# A nanobody against a putative pterin-4-alpha-carbinolamine dehydratase

A loop proline, cupped by the nanobody's hydrophobic side chains, is the landmark of this site on a putative pterin-4-alpha-carbinolamine dehydratase. All structures and binding effects described here are computed, not measured.

Target: MVHKLTSEERKTRLERLPQWSAVPGRDAIQRSLRFADFNEAFGFMTRVAIKAQEMNHHPEWFNVYNRVDVTLSTHDADGLTERDIELALFIDAVAAHARPAS

Starting nanobody: QVQLQESGGGLVQPGGSLRLSCAASGFIFGYYYMYWVRQAPEKGLEWVSTINYSGSSTYYKDSVKGRFTVSRDNAKNTLYLQMNSLKPEDAAQYYCAKQEFTDDGTGGLFDSRGQGTQVTVSS

Numbering runs sequentially along each chain. The proline is target Pro24, enclosed by binder Tyr35, Trp47, Leu109 and Phe110. On the neighbouring strands, target Phe62, Val64, Arg67 and Asp69 meet tyrosines from CDR1 and CDR2. Every mutation is in the binder, and each mutant is compared with the parent, the best design so far.

## Tyr31→Ile + Leu109→Trp

Tyr31 covers target Phe62 and Val64, while Leu109 touches Pro24. The mutant ranks far lower. Ile31 trades Val64 for packing against Arg67, and Trp109 spreads along target Ser21 to Pro24. Either branching at 31 or bulk at 109 may fit poorly.

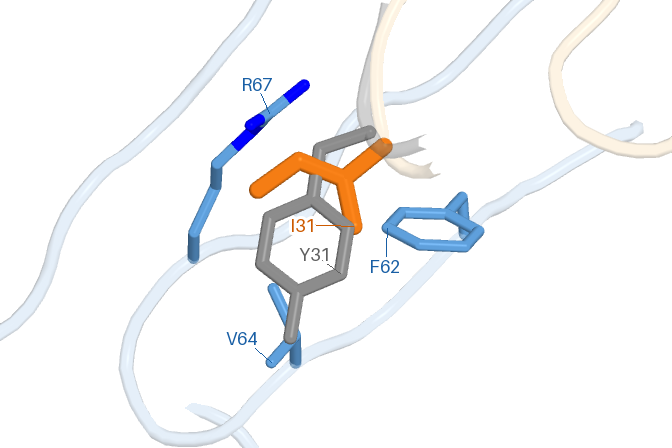
Tyr31→Ile beside target Phe62, Val64 and Arg67, with the old side chain gray, the new orange and the target blue. The close-ups each come from a single predicted structure, whose polar contacts are dashed; the text counts only contacts that most of the models share.

## Tyr53→Thr + Phe101→Thr

Tyr53 lies against target Phe62 and hydrogen-bonds to Asp69; Phe101 rests on target Arg31, Ser32 and Asp69. The modelled interaction gets weaker. Thr53 makes no lasting contact and Thr101 keeps only Ser32, so both seem too short.

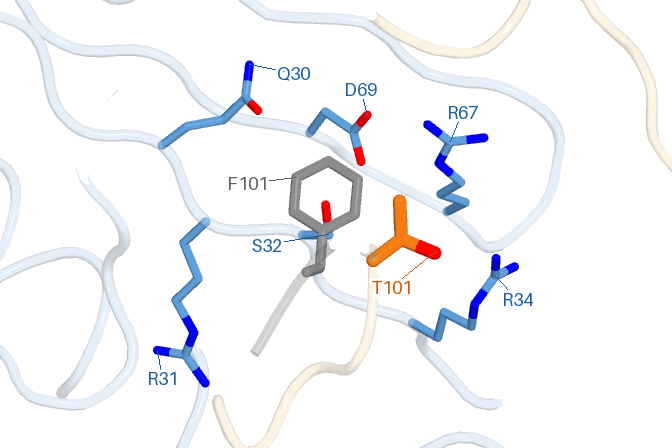
Phe101→Thr near target Arg31, Ser32 and Asp69.

## Tyr31→Gln + Asp103→Glu

Besides covering Phe62 and Val64, Tyr31 bonds through its backbone to target Arg67; Asp103 grazes target Gln19. The pair is predicted to be harmless but no better, and the parent stays. Gln31 loses Val64 but adds a hydrogen bond to Arg67, which may compensate. Glu103 remains peripheral.

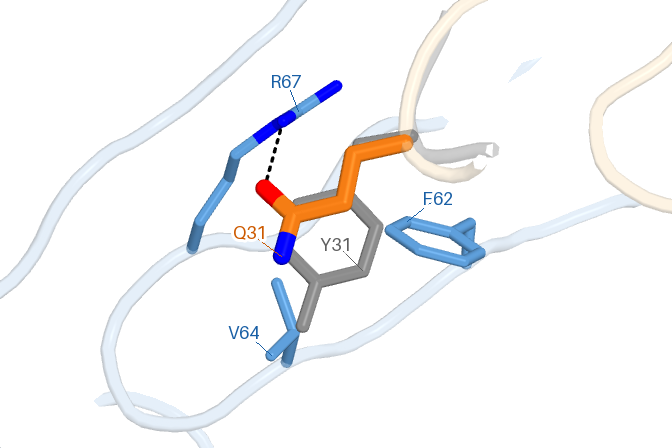
Tyr31→Gln with target Phe62, Val64 and Arg67.

## Tyr31→Phe + Tyr59→Gly

Tyr31 sits on the target's Phe62 patch, and Tyr59 lies along target Gly25 and Arg26. Here the modelled interaction gets much weaker. Phe31 preserves the tyrosine's contacts, whereas Gly59 hardly reaches Gly25, making the missing ring at 59 the likelier cause.

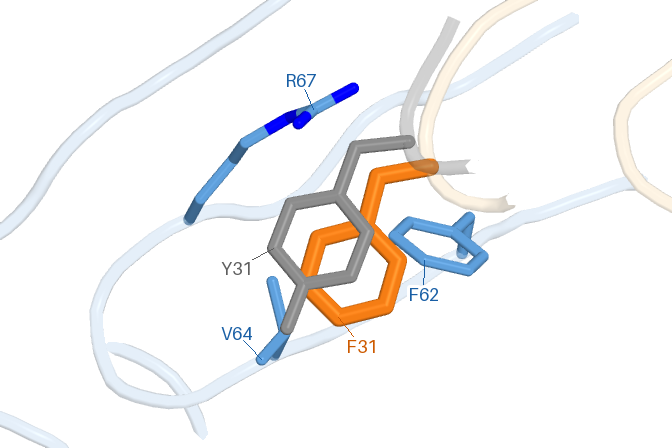
Tyr31→Phe with target Phe62, Val64 and Arg67.

## Tyr33→Phe + Tyr35→Trp

Tyr33 touches target Val23 and Gln30, and Tyr35 abuts Pro24. Replacing both is predicted to be very harmful. No reliable binding arrangement emerges, so crowding of the proline by tryptophan is only a guess.

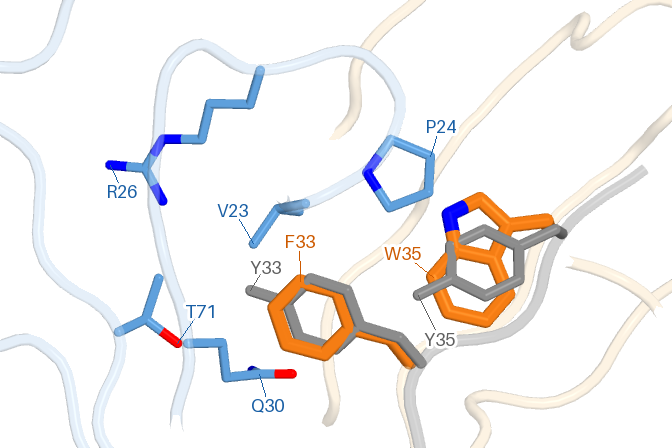
Tyr33→Phe + Tyr35→Trp around target Val23, Pro24 and Gln30.

## Tyr35→Pro + Tyr53→Phe

Tyr35 flanks target Pro24, while Tyr53 bridges Phe62 and Asp69. This mutant ranks far lower and cannot be placed with confidence. Proline may disrupt the binder's strand, and phenylalanine lacks the hydroxyl for Asp69.

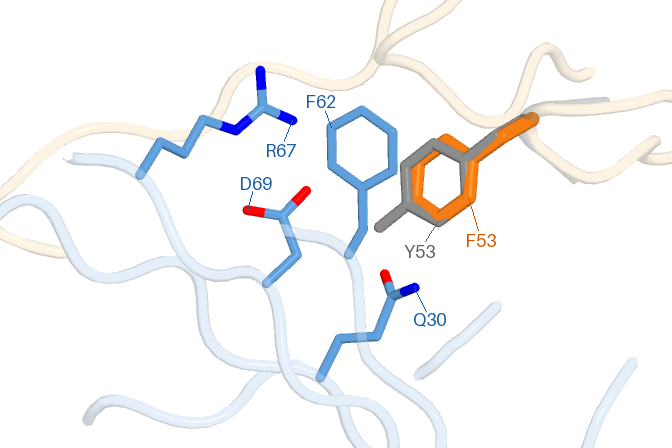
Tyr53→Phe, overlaid on the parent's pose, near target Phe62 and Asp69.

## Tyr31→Leu + Thr50→Val

Tyr31 contacts target Phe62 and Val64, and Thr50 hydrogen-bonds to the Pro24 backbone. The modelled interaction is far weaker, its geometry uncertain. Valine has threonine's shape without its hydroxyl, a plausible cost, though Leu31 could also contribute.

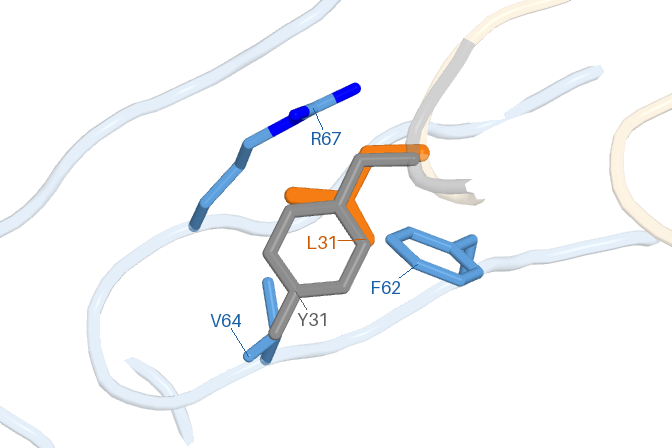
Tyr31→Leu, overlaid on the parent's pose, near target Phe62, Val64 and Arg67.

## Gly30→Val + Tyr53→Asp

Binder Gly30 brushes target Phe62, and Tyr53 engages both that ring and Asp69. The ranking falls sharply, with no trustworthy model of the complex. Aspartate might repel Asp69, and valine might strain CDR1.

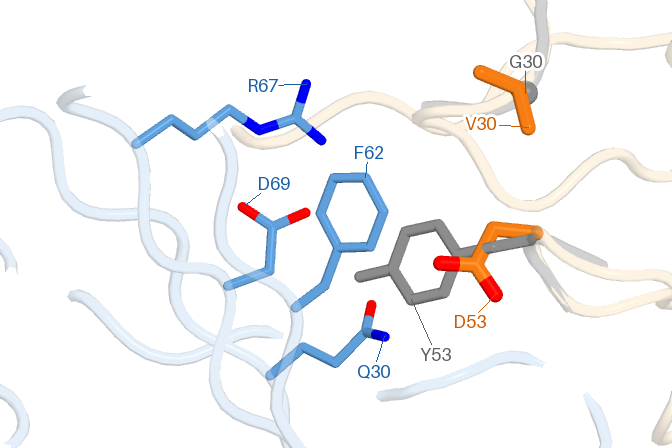
Gly30→Val + Tyr53→Asp, overlaid on the parent's pose, near target Phe62 and Asp69.

## Thr50→Leu + Gln99→Ser

Thr50 hydrogen-bonds to the target's Pro24 backbone, and Gln99 to target Gln30. The combination is predicted to be very harmful. Both bonds disappear, apparently outweighing Leu50's new contact with target Arg26 and a backbone bond from binder Asp103 to target Ser32.

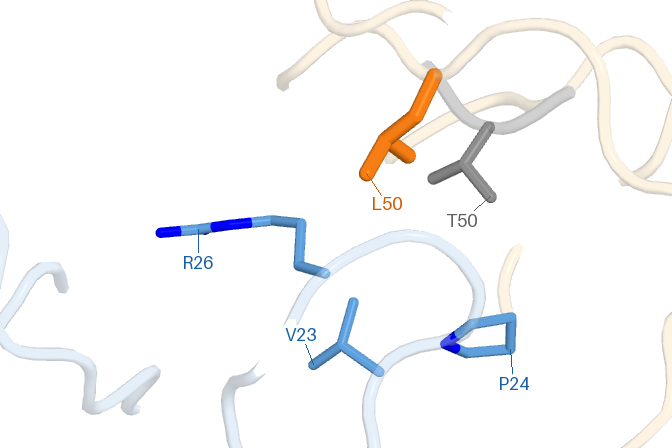
Thr50→Leu beside target Val23, Pro24 and Arg26.

## Gly107→Ile + Gly108→Lys

Neither CDR3 glycine touches the target consistently. The modelled interaction gets stronger, and this mutant becomes the parent. Ile107 leans on target Ser21 and bonds to it through its backbone, while Lys108 finds no stable partner. Binder Gly105 now pairs backbones with target Ser32, and Thr106 meets Gln19. Replacing flexible glycines may help the loop settle against the target.

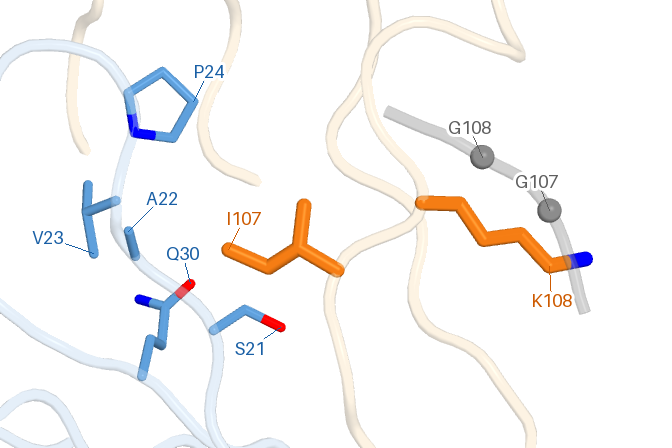
Gly107→Ile + Gly108→Lys near target Ser21 and Gln30, with the old binder overlaid on the new pose.

## Tyr35→Met + Phe101→Met

In this parent, Tyr35 touches target Pro24, and Phe101 touches Gln30, Ser32 and Asp69. The mutant ranks far lower. The methionines keep those partners, but the bond from Gly105 to target Ser32 and that from Ile107 to Ser21 are lost. Despite some new contacts, this suggests that rigid rings support the CDR3 arrangement better.

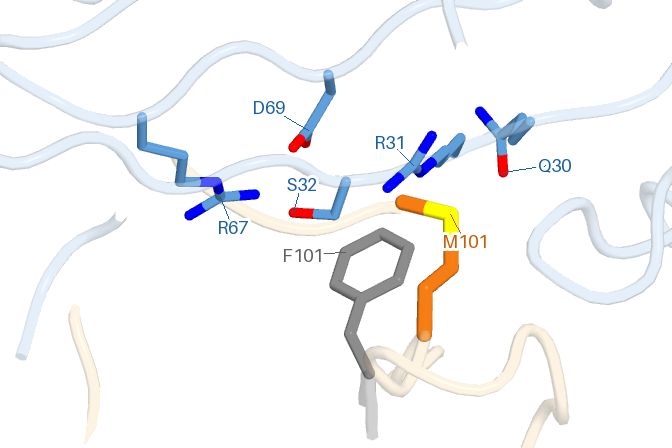
Phe101→Met among target Gln30, Arg31, Ser32 and Asp69.

## Tyr53→His + Ile107→Gly

Tyr53 spans target Phe62 and Asp69, and Ile107 holds Ser21. The modelled interaction weakens greatly. His53 keeps only Phe62, Gly107 lets go, and binder Gly105 and Thr106 lose their recent contacts. The losses in CDR2 and CDR3 probably add up.

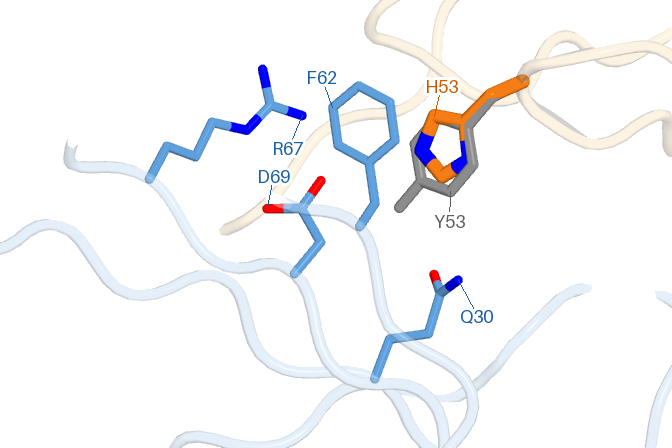
Tyr53→His near target Phe62 and Asp69.

## Tyr35→Met + Asp104→Glu

Tyr35 borders target Pro24, while Asp104 skims target Gln19, Arg31 and Ser32. This pair is predicted to be harmful. Glu104 stays marginal and Met35 still meets Pro24, but binder Phe110 leaves the proline and Tyr33 leaves Val23. Methionine may loosen the pocket.

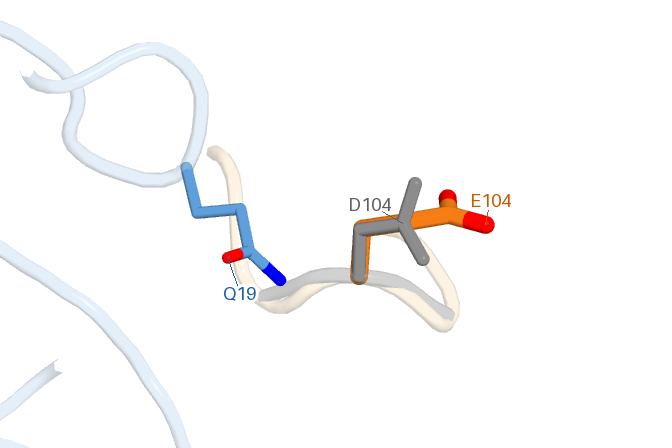
Asp104→Glu beside target Gln19.

## Tyr53→Trp + Ile107→Met

Tyr53 contacts target Phe62 and Asp69; Ile107 rests on Ser21. The mutant ranks lower. Met107 extends to target Pro24 and Gln30, but Trp53 retains only Phe62. Losing the Asp69 hydrogen bond seems to cost more than the added packing returns.

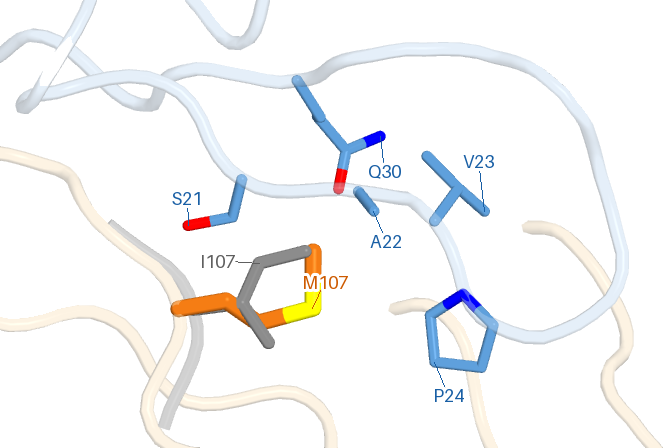
Ile107→Met near target Ser21, Pro24 and Gln30.

## Thr106→His + Ile107→Met

Thr106 touches target Gln19, and Ile107 touches Ser21. These mutations are predicted to be helpful, and both carry forward. His106 hydrogen-bonds to target Ser21 and the backbone of Pro18, Gln19 and Trp20. Met107 keeps Ser21 and adds Gln30, while the backbone of binder Asp104 bonds to target Arg31. Broader CDR3 engagement is the likely benefit, though neither mutation is tested alone.

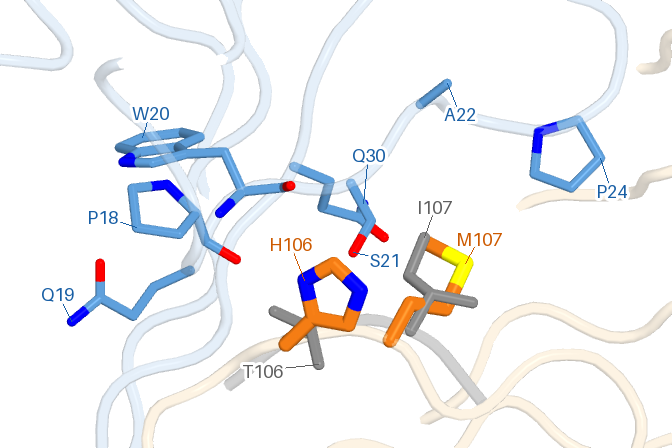
Thr106→His + Ile107→Met along target Pro18, Gln19, Trp20, Ser21 and Gln30.

## Phe101→Tyr + His106→Val

Phe101 now lies against target Gln30 and Ser32, and His106 bonds along Pro18 to Ser21. The modelled interaction gets stronger, and both mutations are kept. Tyr101 hydrogen-bonds to Gln30 in place of binder Gln99, and Met107 reaches target Val23. Val106 retains only packing with Gln19. With so much hydrogen bonding surrendered, the contacts do not fully explain the gain.

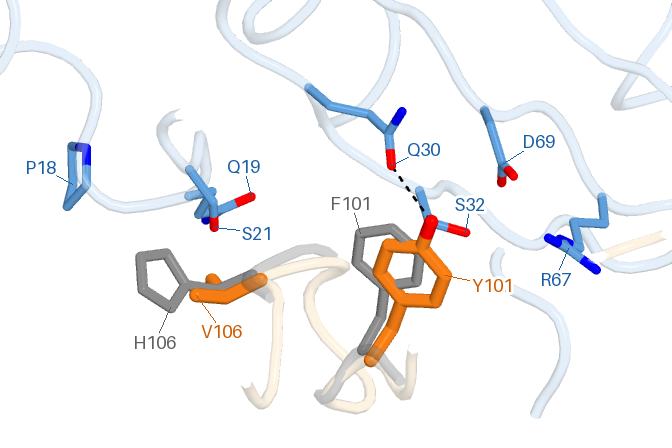
Phe101→Tyr + His106→Val near target Gln19, Ser21, Gln30 and Ser32.

## The final design

This last mutant is the best overall and ranks far higher than the start. It carries Phe101→Tyr + Thr106→Val + Gly107→Met + Gly108→Lys, and its interface is confidently predicted.

Final nanobody: QVQLQESGGGLVQPGGSLRLSCAASGFIFGYYYMYWVRQAPEKGLEWVSTINYSGSSTYYKDSVKGRFTVSRDNAKNTLYLQMNSLKPEDAAQYYCAKQEYTDDGVMKLFDSRGQGTQVTVSS

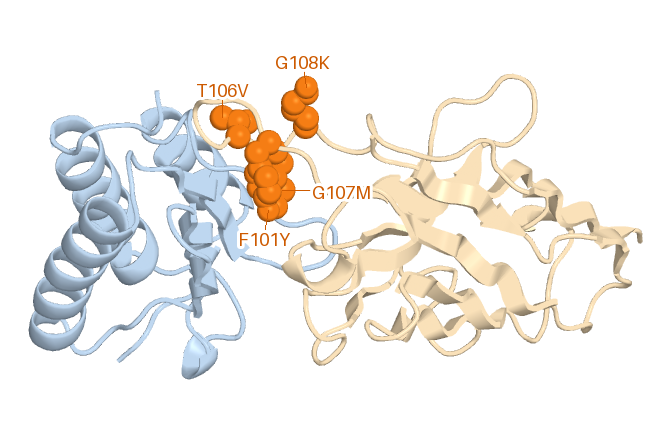
The final complex, with the target pale blue, the binder pale orange and side chains that differ from the start as orange spheres.

## What this target wants

The predictions favor a largely aromatic pocket around target Pro24 and its loop, built from binder Tyr35, Trp47, Tyr59 and Leu109, with Thr50 offering a small hydrogen-bond donor. On the strands, they favor Tyr53, whose ring meets target Phe62 while its hydroxyl reaches Asp69. Tyrosine also suits binder position 31, where glutamine appears tolerable.

The predicted gains all come from CDR3: tyrosine at 101 for target Gln30, a compact side chain at 106 against Gln19, and a hydrophobic one at 107 over Ser21 and Val23, with backbone hydrogen bonds securing the loop.

Because mutations come in pairs, verdicts on single residues remain inferences. Still, every mutant that replaces binder Tyr35, Thr50, Tyr53 or Tyr59 ranks lower, so the predictions favor leaving these alone and avoiding glycine at 107.